# Tuning a nanobody against the bacterial toxin Y4kP

The target, Y4kP: MRLVWTRRALTDIDGIFAYVAAENPDSAERLTREIEARVQTLADHPEAGRPGRVEGTREFVVTGTPYILPYRVREGRVEILAVLHAARGWPNRF

The starting nanobody: DVQLVESGGGLVQAGGSLRLSCAASGFTIGDYSMYWGRQAPGKGREWVSFIGLYRGPTAYASSVKGRFTISRDNAKNTLYLQMNNLKPEDTALYYCAKGSIEYIRSLDSWGQGTQVTVSS

Backbone model:
């Protein structure tokens, strides 16, 4: 199944990269590559996440990081809706 | 089709400045994360600078932070790298690259590069 990152999700990952890169650019590269690699499993296993807090979504926990990715499956695609820190407020909609 | 064409390289003395341009076609440059990378002779590719989509953040490799500035002109669909206080170790082929919407941090398109040579 095809996996696509929404505009919001790409903006979130850019922010994470820049935040970490202020201290260590190599760590920022590794973290974002790890998130990418873990998330790519959803292309083969779109049901791997849990039912999401927002209706019509699921949530994929990136084990070993503080990040959770809400996503949805529609029109034969897995759509990554955001990249959220588990300790932060959750949006009402995507 | 996606094309990225770098220009503005050349020979410059240490301490000098250059402004690199990356003219993009086939896509709207503001809709993607954009990168500058470089490759010195006999070495692997090295990440230099990053600018996030829209009004996103910028980031720099430690070796260039404070000397280089990445920017984007959406009206011209062009990415820039202002390089100040150049050093001989900045000598490399500089290339721009477009981020993927399917794979974060993956480069799905890049240009042929523009050579920057900094003499002692």
């Amino acid at each position: 199944m095809r996996l696509v990152w929404t505009r919001r999700a790409l903006t979130d990952i850019d922010g994470i990269f820049a935040y970490v890169a202020a201290e260590n650019p190599d760590s920022a590269e590794r973290l974002t590559r790890e998130i990418e690699a873990r998330v790519q499993t959803l292309a083969d296993h779109p049901e791997a996440g849990r039912p999401g807090r927002v209706e019509g979504t699921r949530e994929f926990v990136v084990t070993g990081t503080p990040y959770i990715l809400p996503y949805r499956v529609r029109e034969g695609r897995v759509e990554i809706l955001a990249v959220l820190h588990a300790a932060r407020g959750w949006p009402n909609r995507f | 089709d996606v094309q990225l064409v770098e220009s503005g390289g050349g020979l410059v003395q240490a301490g000098g400045s250059l402004r690199l341009s990356c003219a993009a076609s086939g896509f709207t440059i503001g809709d993607y994360s954009m990168y500058w990378g470089r490759q010195a002779p006999g070495k692997g590719r090295e990440w230099v600078s990053f600018i996030g989509l829209y009004r996103g953040p910028t980031a720099y490799a430690s070796s260039v932070k404070g000397r280089f500035t990445i920017s984007r002109d959406n009206a011209k669909n062009t990415l820039y790298l202002q390089m100040n206080n150049l050093k001989p170790e900045d000598t490399a082929l500089y290339y721009c690259a477009k981020g993927s919407i399917e794979y974060i941090r993956s480069l799905d398109s890049w240009g042929q590069g523009t050579q920057v040579t900094v003499s002692s």

The site on the target is mostly helical. One stretch presents Arg7, Leu10, Ile13, Asp14 and Phe17, another presents Glu29, Thr32, Arg33, Glu36 and Gln40, and a strand adds Arg2 and Trp5. The nanobody's CDR2 loop lies along the first stretch, while CDR3 also reaches the second and the strand. Residues are numbered sequentially along each chain.

All structures and binding effects here are computed predictions, not measurements. Each step makes a substitution in the incumbent, the best design so far.

## Step 1: S106R

Q: If we introduce S106R, what happens to binding?

A: Predicted binding stays put. Neither serine nor the longer, charged arginine makes a lasting target contact from this CDR3 position. Ser106 stays.

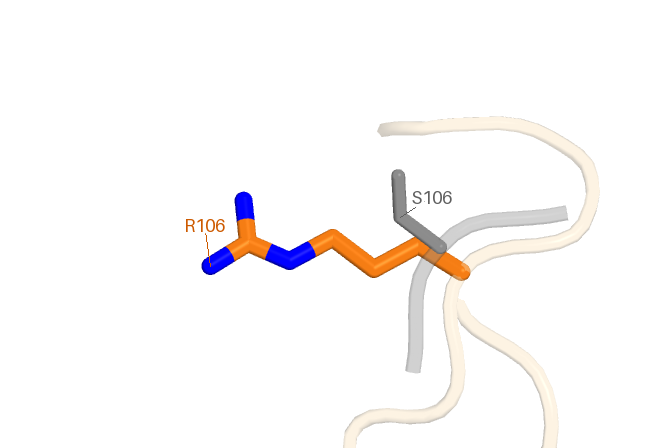
S106R, with the old side chain gray and the new one orange; target residues, blue in close-ups, are too distant to appear. Each close-up shows one of several predicted models, with close polar atoms joined by dashes; the text goes by what most predictions agree on, which may be fewer bonds.

## Step 2: E102W

Q: Is E102W a gain or a loss for binding?

A: Seemingly a wash, as modelled. Glu102 in CDR3 forms a salt bridge with target Arg2 and a backbone hydrogen bond to Gln40. Tryptophan finds no stable partner, the pose shifts, and binder Ile101 and Ile104 lose some packing. The contacts don't explain why this costs so little. Glu102 stays.

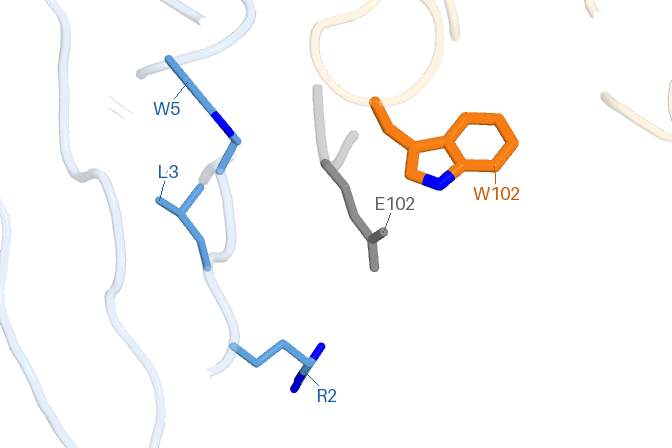
E102W beside target Arg2, Leu3 and Trp5.

## Step 3: E102L

Q: Would E102L disrupt binding to the target?

A: No, predicted binding looks undisturbed. Leucine trades glutamate's polar contacts for packing against target Trp5, Leu10, Ile13 and Glu36. The pose moves, bringing new contacts for binder Tyr35, Trp47 and Ser62 and removing those of Leu53 and some of Tyr54's. Gains and losses may cancel, and the incumbent stands.

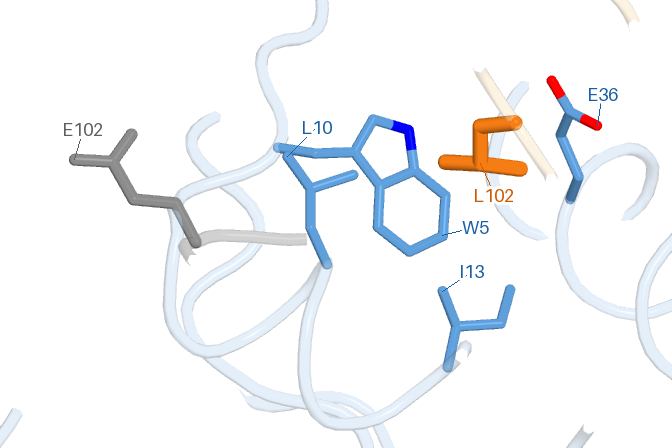
E102L, with the old binder laid onto the new pose, among target Trp5, Leu10, Ile13 and Glu36.

## Step 4: Y54F

Q: Could Y54F cost the binder some of its grip?

A: No, the modelled grip stays about as before. Tyr54 in CDR2 rests against target Arg7 and hydrogen-bonds to it. Phenylalanine keeps only the packing, suggesting that the hydroxyl adds little. Tyr54 stays.

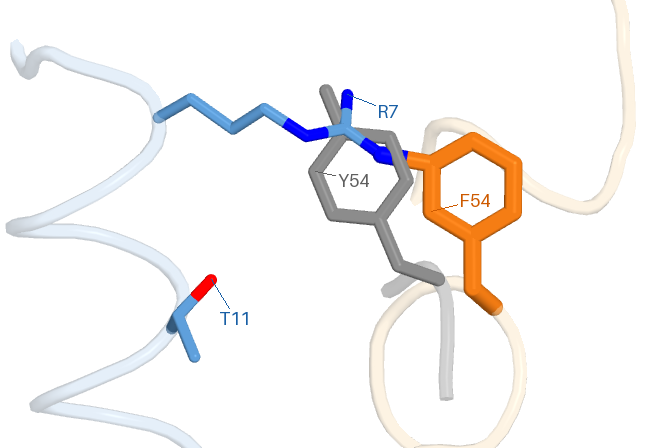
Y54F near target Arg7 and Thr11.

## Step 5: I101H

Q: Does I101H weaken or strengthen the association with the target?

A: It strengthens the predicted association. Ile101 in CDR3 lies against target Leu10 and makes a backbone-to-backbone hydrogen bond with Trp5. Histidine keeps the packing, though that bond is absent from this model, and binder Leu53 gains contact with target Thr11. These small changes don't clearly explain the gain. I101H joins the incumbent.

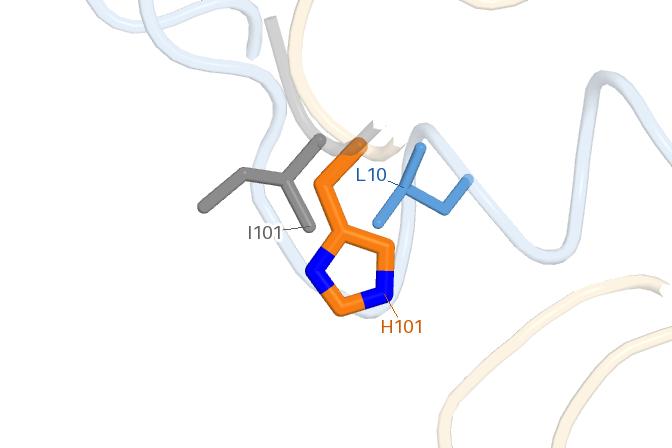
I101H next to target Leu10.

## Step 6: R105Y

Q: Is R105Y bad news for binding?

A: Yes, predicted binding is worse. Arg105 in CDR3 forms a salt bridge with target Glu29, hydrogen-bonds to Thr32 and leans on Thr32 and Arg33. Losing the bridge might matter in this incumbent, but the variant cannot be placed reliably, so the cause is unclear. Arg105 stays.

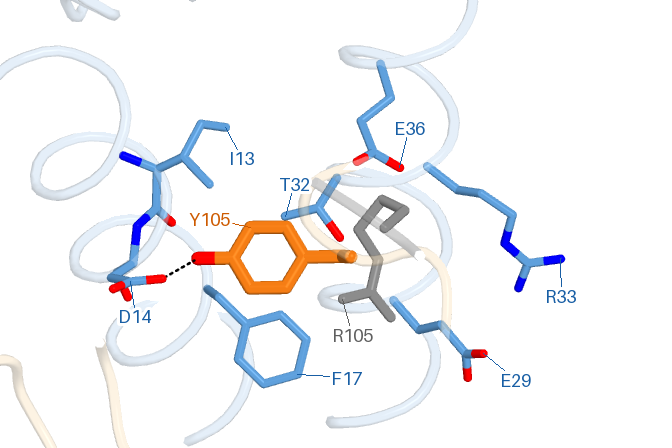
R105Y with target residues including Glu29, Thr32, Arg33 and Glu36.

## Step 7: G52Y

Q: What happens to binding if we introduce G52Y?

A: Predicted binding decreases sharply. Gly52 in CDR2 only grazes target Asp14. The variant has no trustworthy pose, but a plausible reading is that an aromatic ring cannot fit where glycine sits. Gly52 stays.

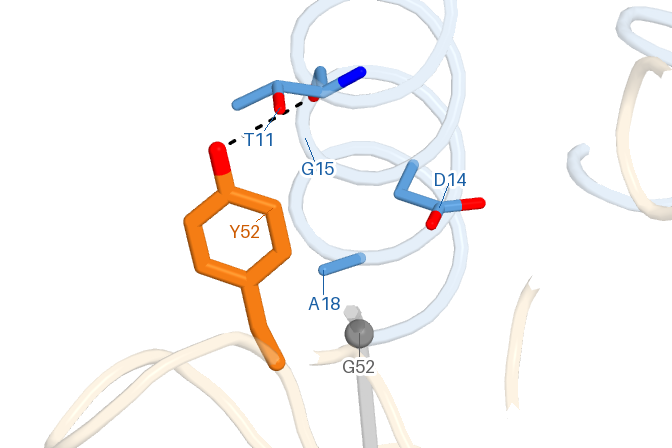
G52Y near target Thr11, Asp14, Gly15 and Ala18.

## Step 8: L53W

Q: Would you call L53W a gain or a loss?

A: Seemingly a large loss, by prediction. Leu53 in CDR2 nestles against target Leu10 and Thr11, with a backbone hydrogen bond to Asp14. Tryptophan may be too bulky so near the helix, although its placement is too uncertain to tell. Leu53 stays.

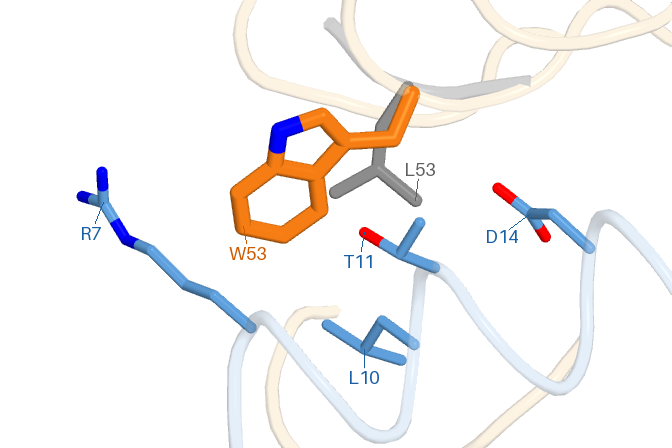
L53W beside target Arg7, Leu10, Thr11 and Asp14.

## Step 9: F50K

Q: Would F50K disrupt binding?

A: No, it enhances predicted binding. Phe50 in CDR2 sits against target Asp14 and Phe17. Lysine still touches Phe17 and forms a salt bridge with Asp14, though binder Leu53 loses target Thr11. Lysine probably suits this mixed patch because it offers a hydrocarbon stem to the ring and a positive tip to the acid. F50K is carried forward.

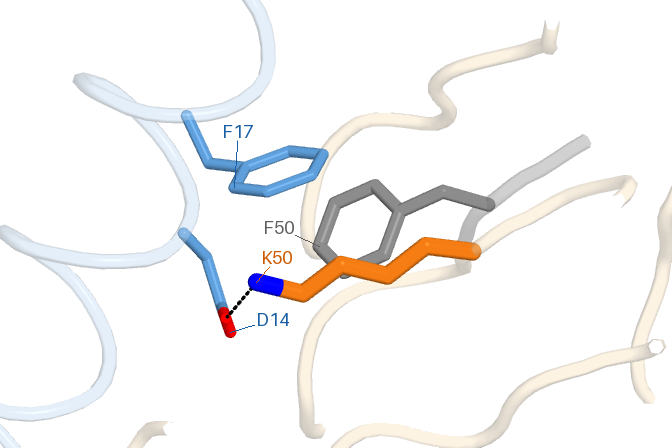
F50K with target Asp14 and Phe17.

## Step 10: R105Y

Q: With Lys50 in the binder, could R105Y cost some grip?

A: No, the predicted grip tightens greatly. Arg105 bridges to target Glu29 but also sits near the like-charged Arg33. Tyrosine lies across target Glu29, Thr32, Arg33 and Glu36, adding a backbone hydrogen bond to Glu36. Binder Ser106 gains hydrogen bonds to that same glutamate, and binder Glu102 regains its backbone bond to target Gln40.

Broad packing without charge repulsion may explain the gain, but only in context: the same substitution hurts in step 6, and the two backgrounds differ only by F50K. Perhaps Lys50 steadies a pose that tyrosine can use. R105Y joins the incumbent.

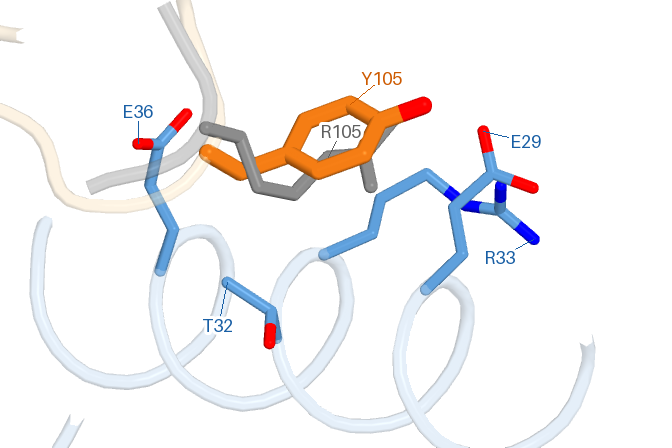
R105Y against target Glu29, Thr32, Arg33 and Glu36.

## Step 11: L53S

Q: Does L53S weaken or strengthen the association?

A: It greatly weakens the computed association. Serine keeps the backbone bond to target Asp14 and adds another hydrogen bond to it, while binder Tyr54 picks up target Thr11. But leucine's packing against target Leu10 disappears, and the new contacts apparently cannot replace it. Together with L53W, this suggests a need for a medium-sized hydrophobic side chain. Leu53 stays.

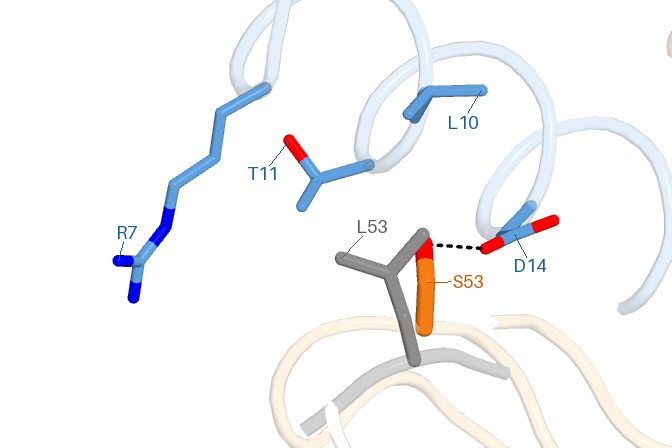
L53S near target Arg7, Leu10, Thr11 and Asp14.

## Step 12: Y103N

Q: May I ask whether Y103N is bad news for binding?

A: Yes, predicted binding falls. Tyr103 in CDR3 rests on target Glu36 and Gln40. Asparagine touches and hydrogen-bonds to Glu36 but loses Gln40. Backbone bonds also vanish from binder Glu102 to target Trp5, and from binder Tyr105 and Ser106 to Glu36, so the ring may brace the loop. Tyr103 stays.

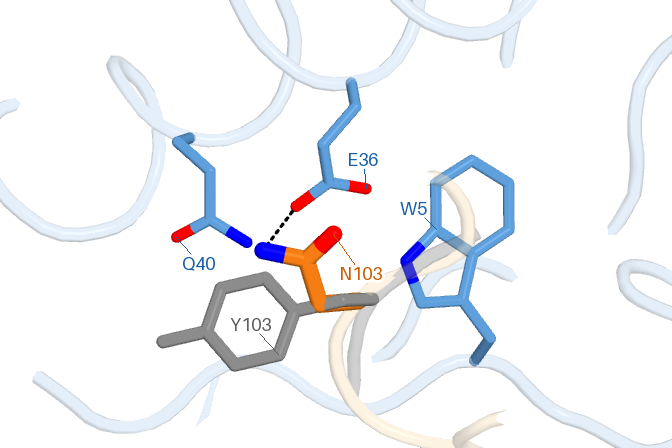
Y103N with target Trp5, Glu36 and Gln40.

## Step 13: I104L

Q: Suppose we introduce I104L. What happens to binding?

A: Predicted binding decreases steeply. Ile104 in CDR3 fits among target Trp5, Ile13, Thr32, Ile35 and Glu36. Leucine loses Thr32 and Ile35, and binder Ser106 loses its bonds to Glu36. The two side chains are the same size, so this pocket appears sensitive to where they branch. Ile104 stays.

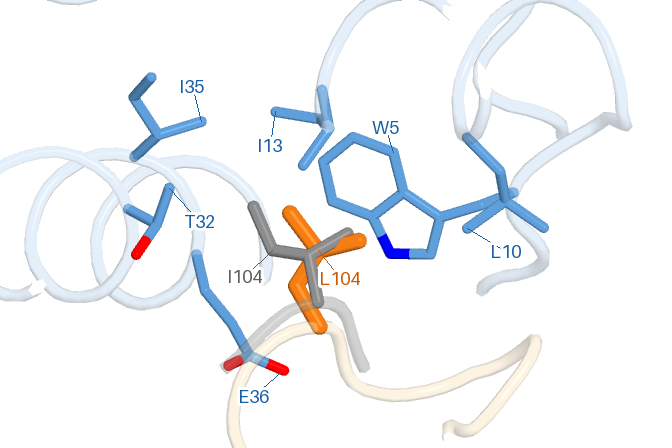
I104L among target Trp5, Leu10, Ile13, Thr32, Ile35 and Glu36.

## Step 14: S106R

Q: In the present incumbent, is S106R a gain or a loss?

A: Seemingly neither, as computed. Ser106 now bonds to target Glu36 through both backbone and side chain. Arginine keeps only the backbone bond, and binder Glu102 loses its bond to target Gln40. The serine hydroxyl looks dispensable, but the incumbent stands.

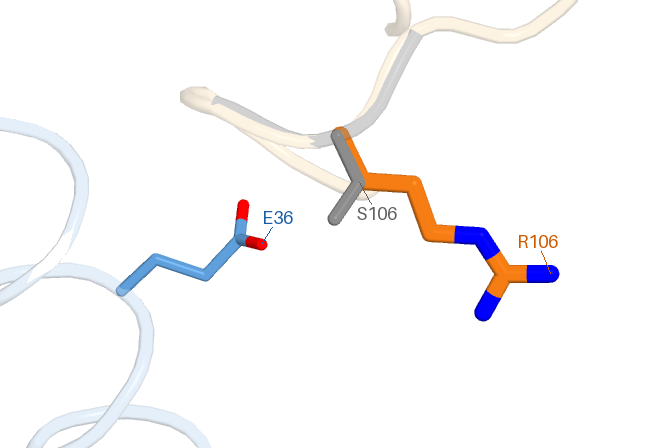
S106R beside target Glu36.

## Step 15: Y54E

Q: Would Y54E disrupt binding to the target?

A: No, modelled binding looks undisturbed. Glutamate replaces tyrosine's packing against target Arg7 with a salt bridge, and binder Asp31 pairs with that arginine too. The cost of drawing charges out of water may offset the attraction. Tyr54 stays.

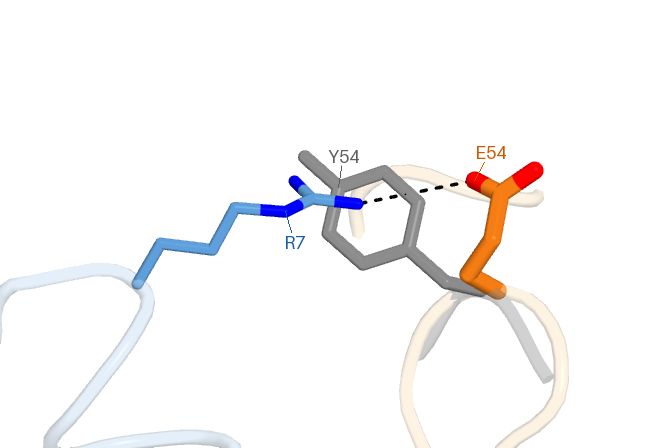
Y54E next to target Arg7.

## Step 16: Y103D

Q: Could Y103D cost the binder some of its grip?

A: Yes, the predicted grip loosens greatly. Aspartate gives up tyrosine's packing against target Glu36 and Gln40 and puts a negative charge beside Glu36. Binder Glu102 loses its bond to target Trp5, and binder Ser106 its bonds to Glu36. Repulsion probably explains why this fares worse than the similarly sized, neutral asparagine. Tyr103 stays.

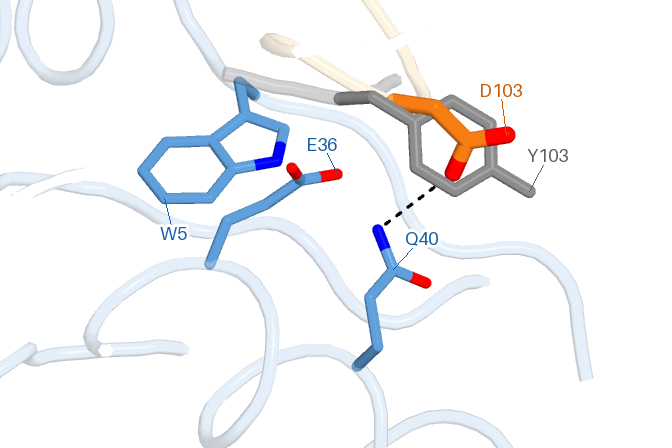
Y103D with target Trp5, Glu36 and Gln40.

## What this target wants

The best design is F50K/I101H/R105Y, predicted to bind far better than the start.

Its sequence: DVQLVESGGGLVQAGGSLRLSCAASGFTIGDYSMYWGRQAPGKGREWVSKIGLYRGPTAYASSVKGRFTISRDNAKNTLYLQMNNLKPEDTALYYCAKGSHEYIYSLDSWGQGTQVTVSS

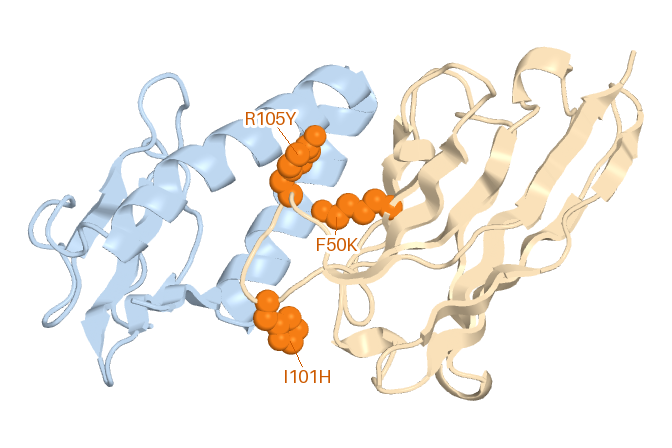
The final complex, with the target pale blue, the binder pale orange and the F50K/I101H/R105Y side chains as orange spheres.

In CDR2, the predictions favor lysine at binder position 50, pairing with target Asp14 while touching Phe17, and leucine at 53 against target Leu10. Around them, binder Ser33, Trp47, Pro57 and Ala59 also contact the Asp14 and Phe17 patch, though their importance is untested.

In CDR3, they favor histidine at 101, tyrosine at 103 over target Glu36 and Gln40, and isoleucine at 104 in the pocket lined by target Trp5, Ile13 and Ile35. Tyrosine is preferred at 105 once Lys50 is present. Binder positions 54, 102 and 106 tolerate the substitutions tried, without clear benefit.

The predictions argue against large rings at binder positions 52 and 53, a small polar residue at 53, altered branching at 104, and a short side chain at 103, especially an acidic one facing target Glu36.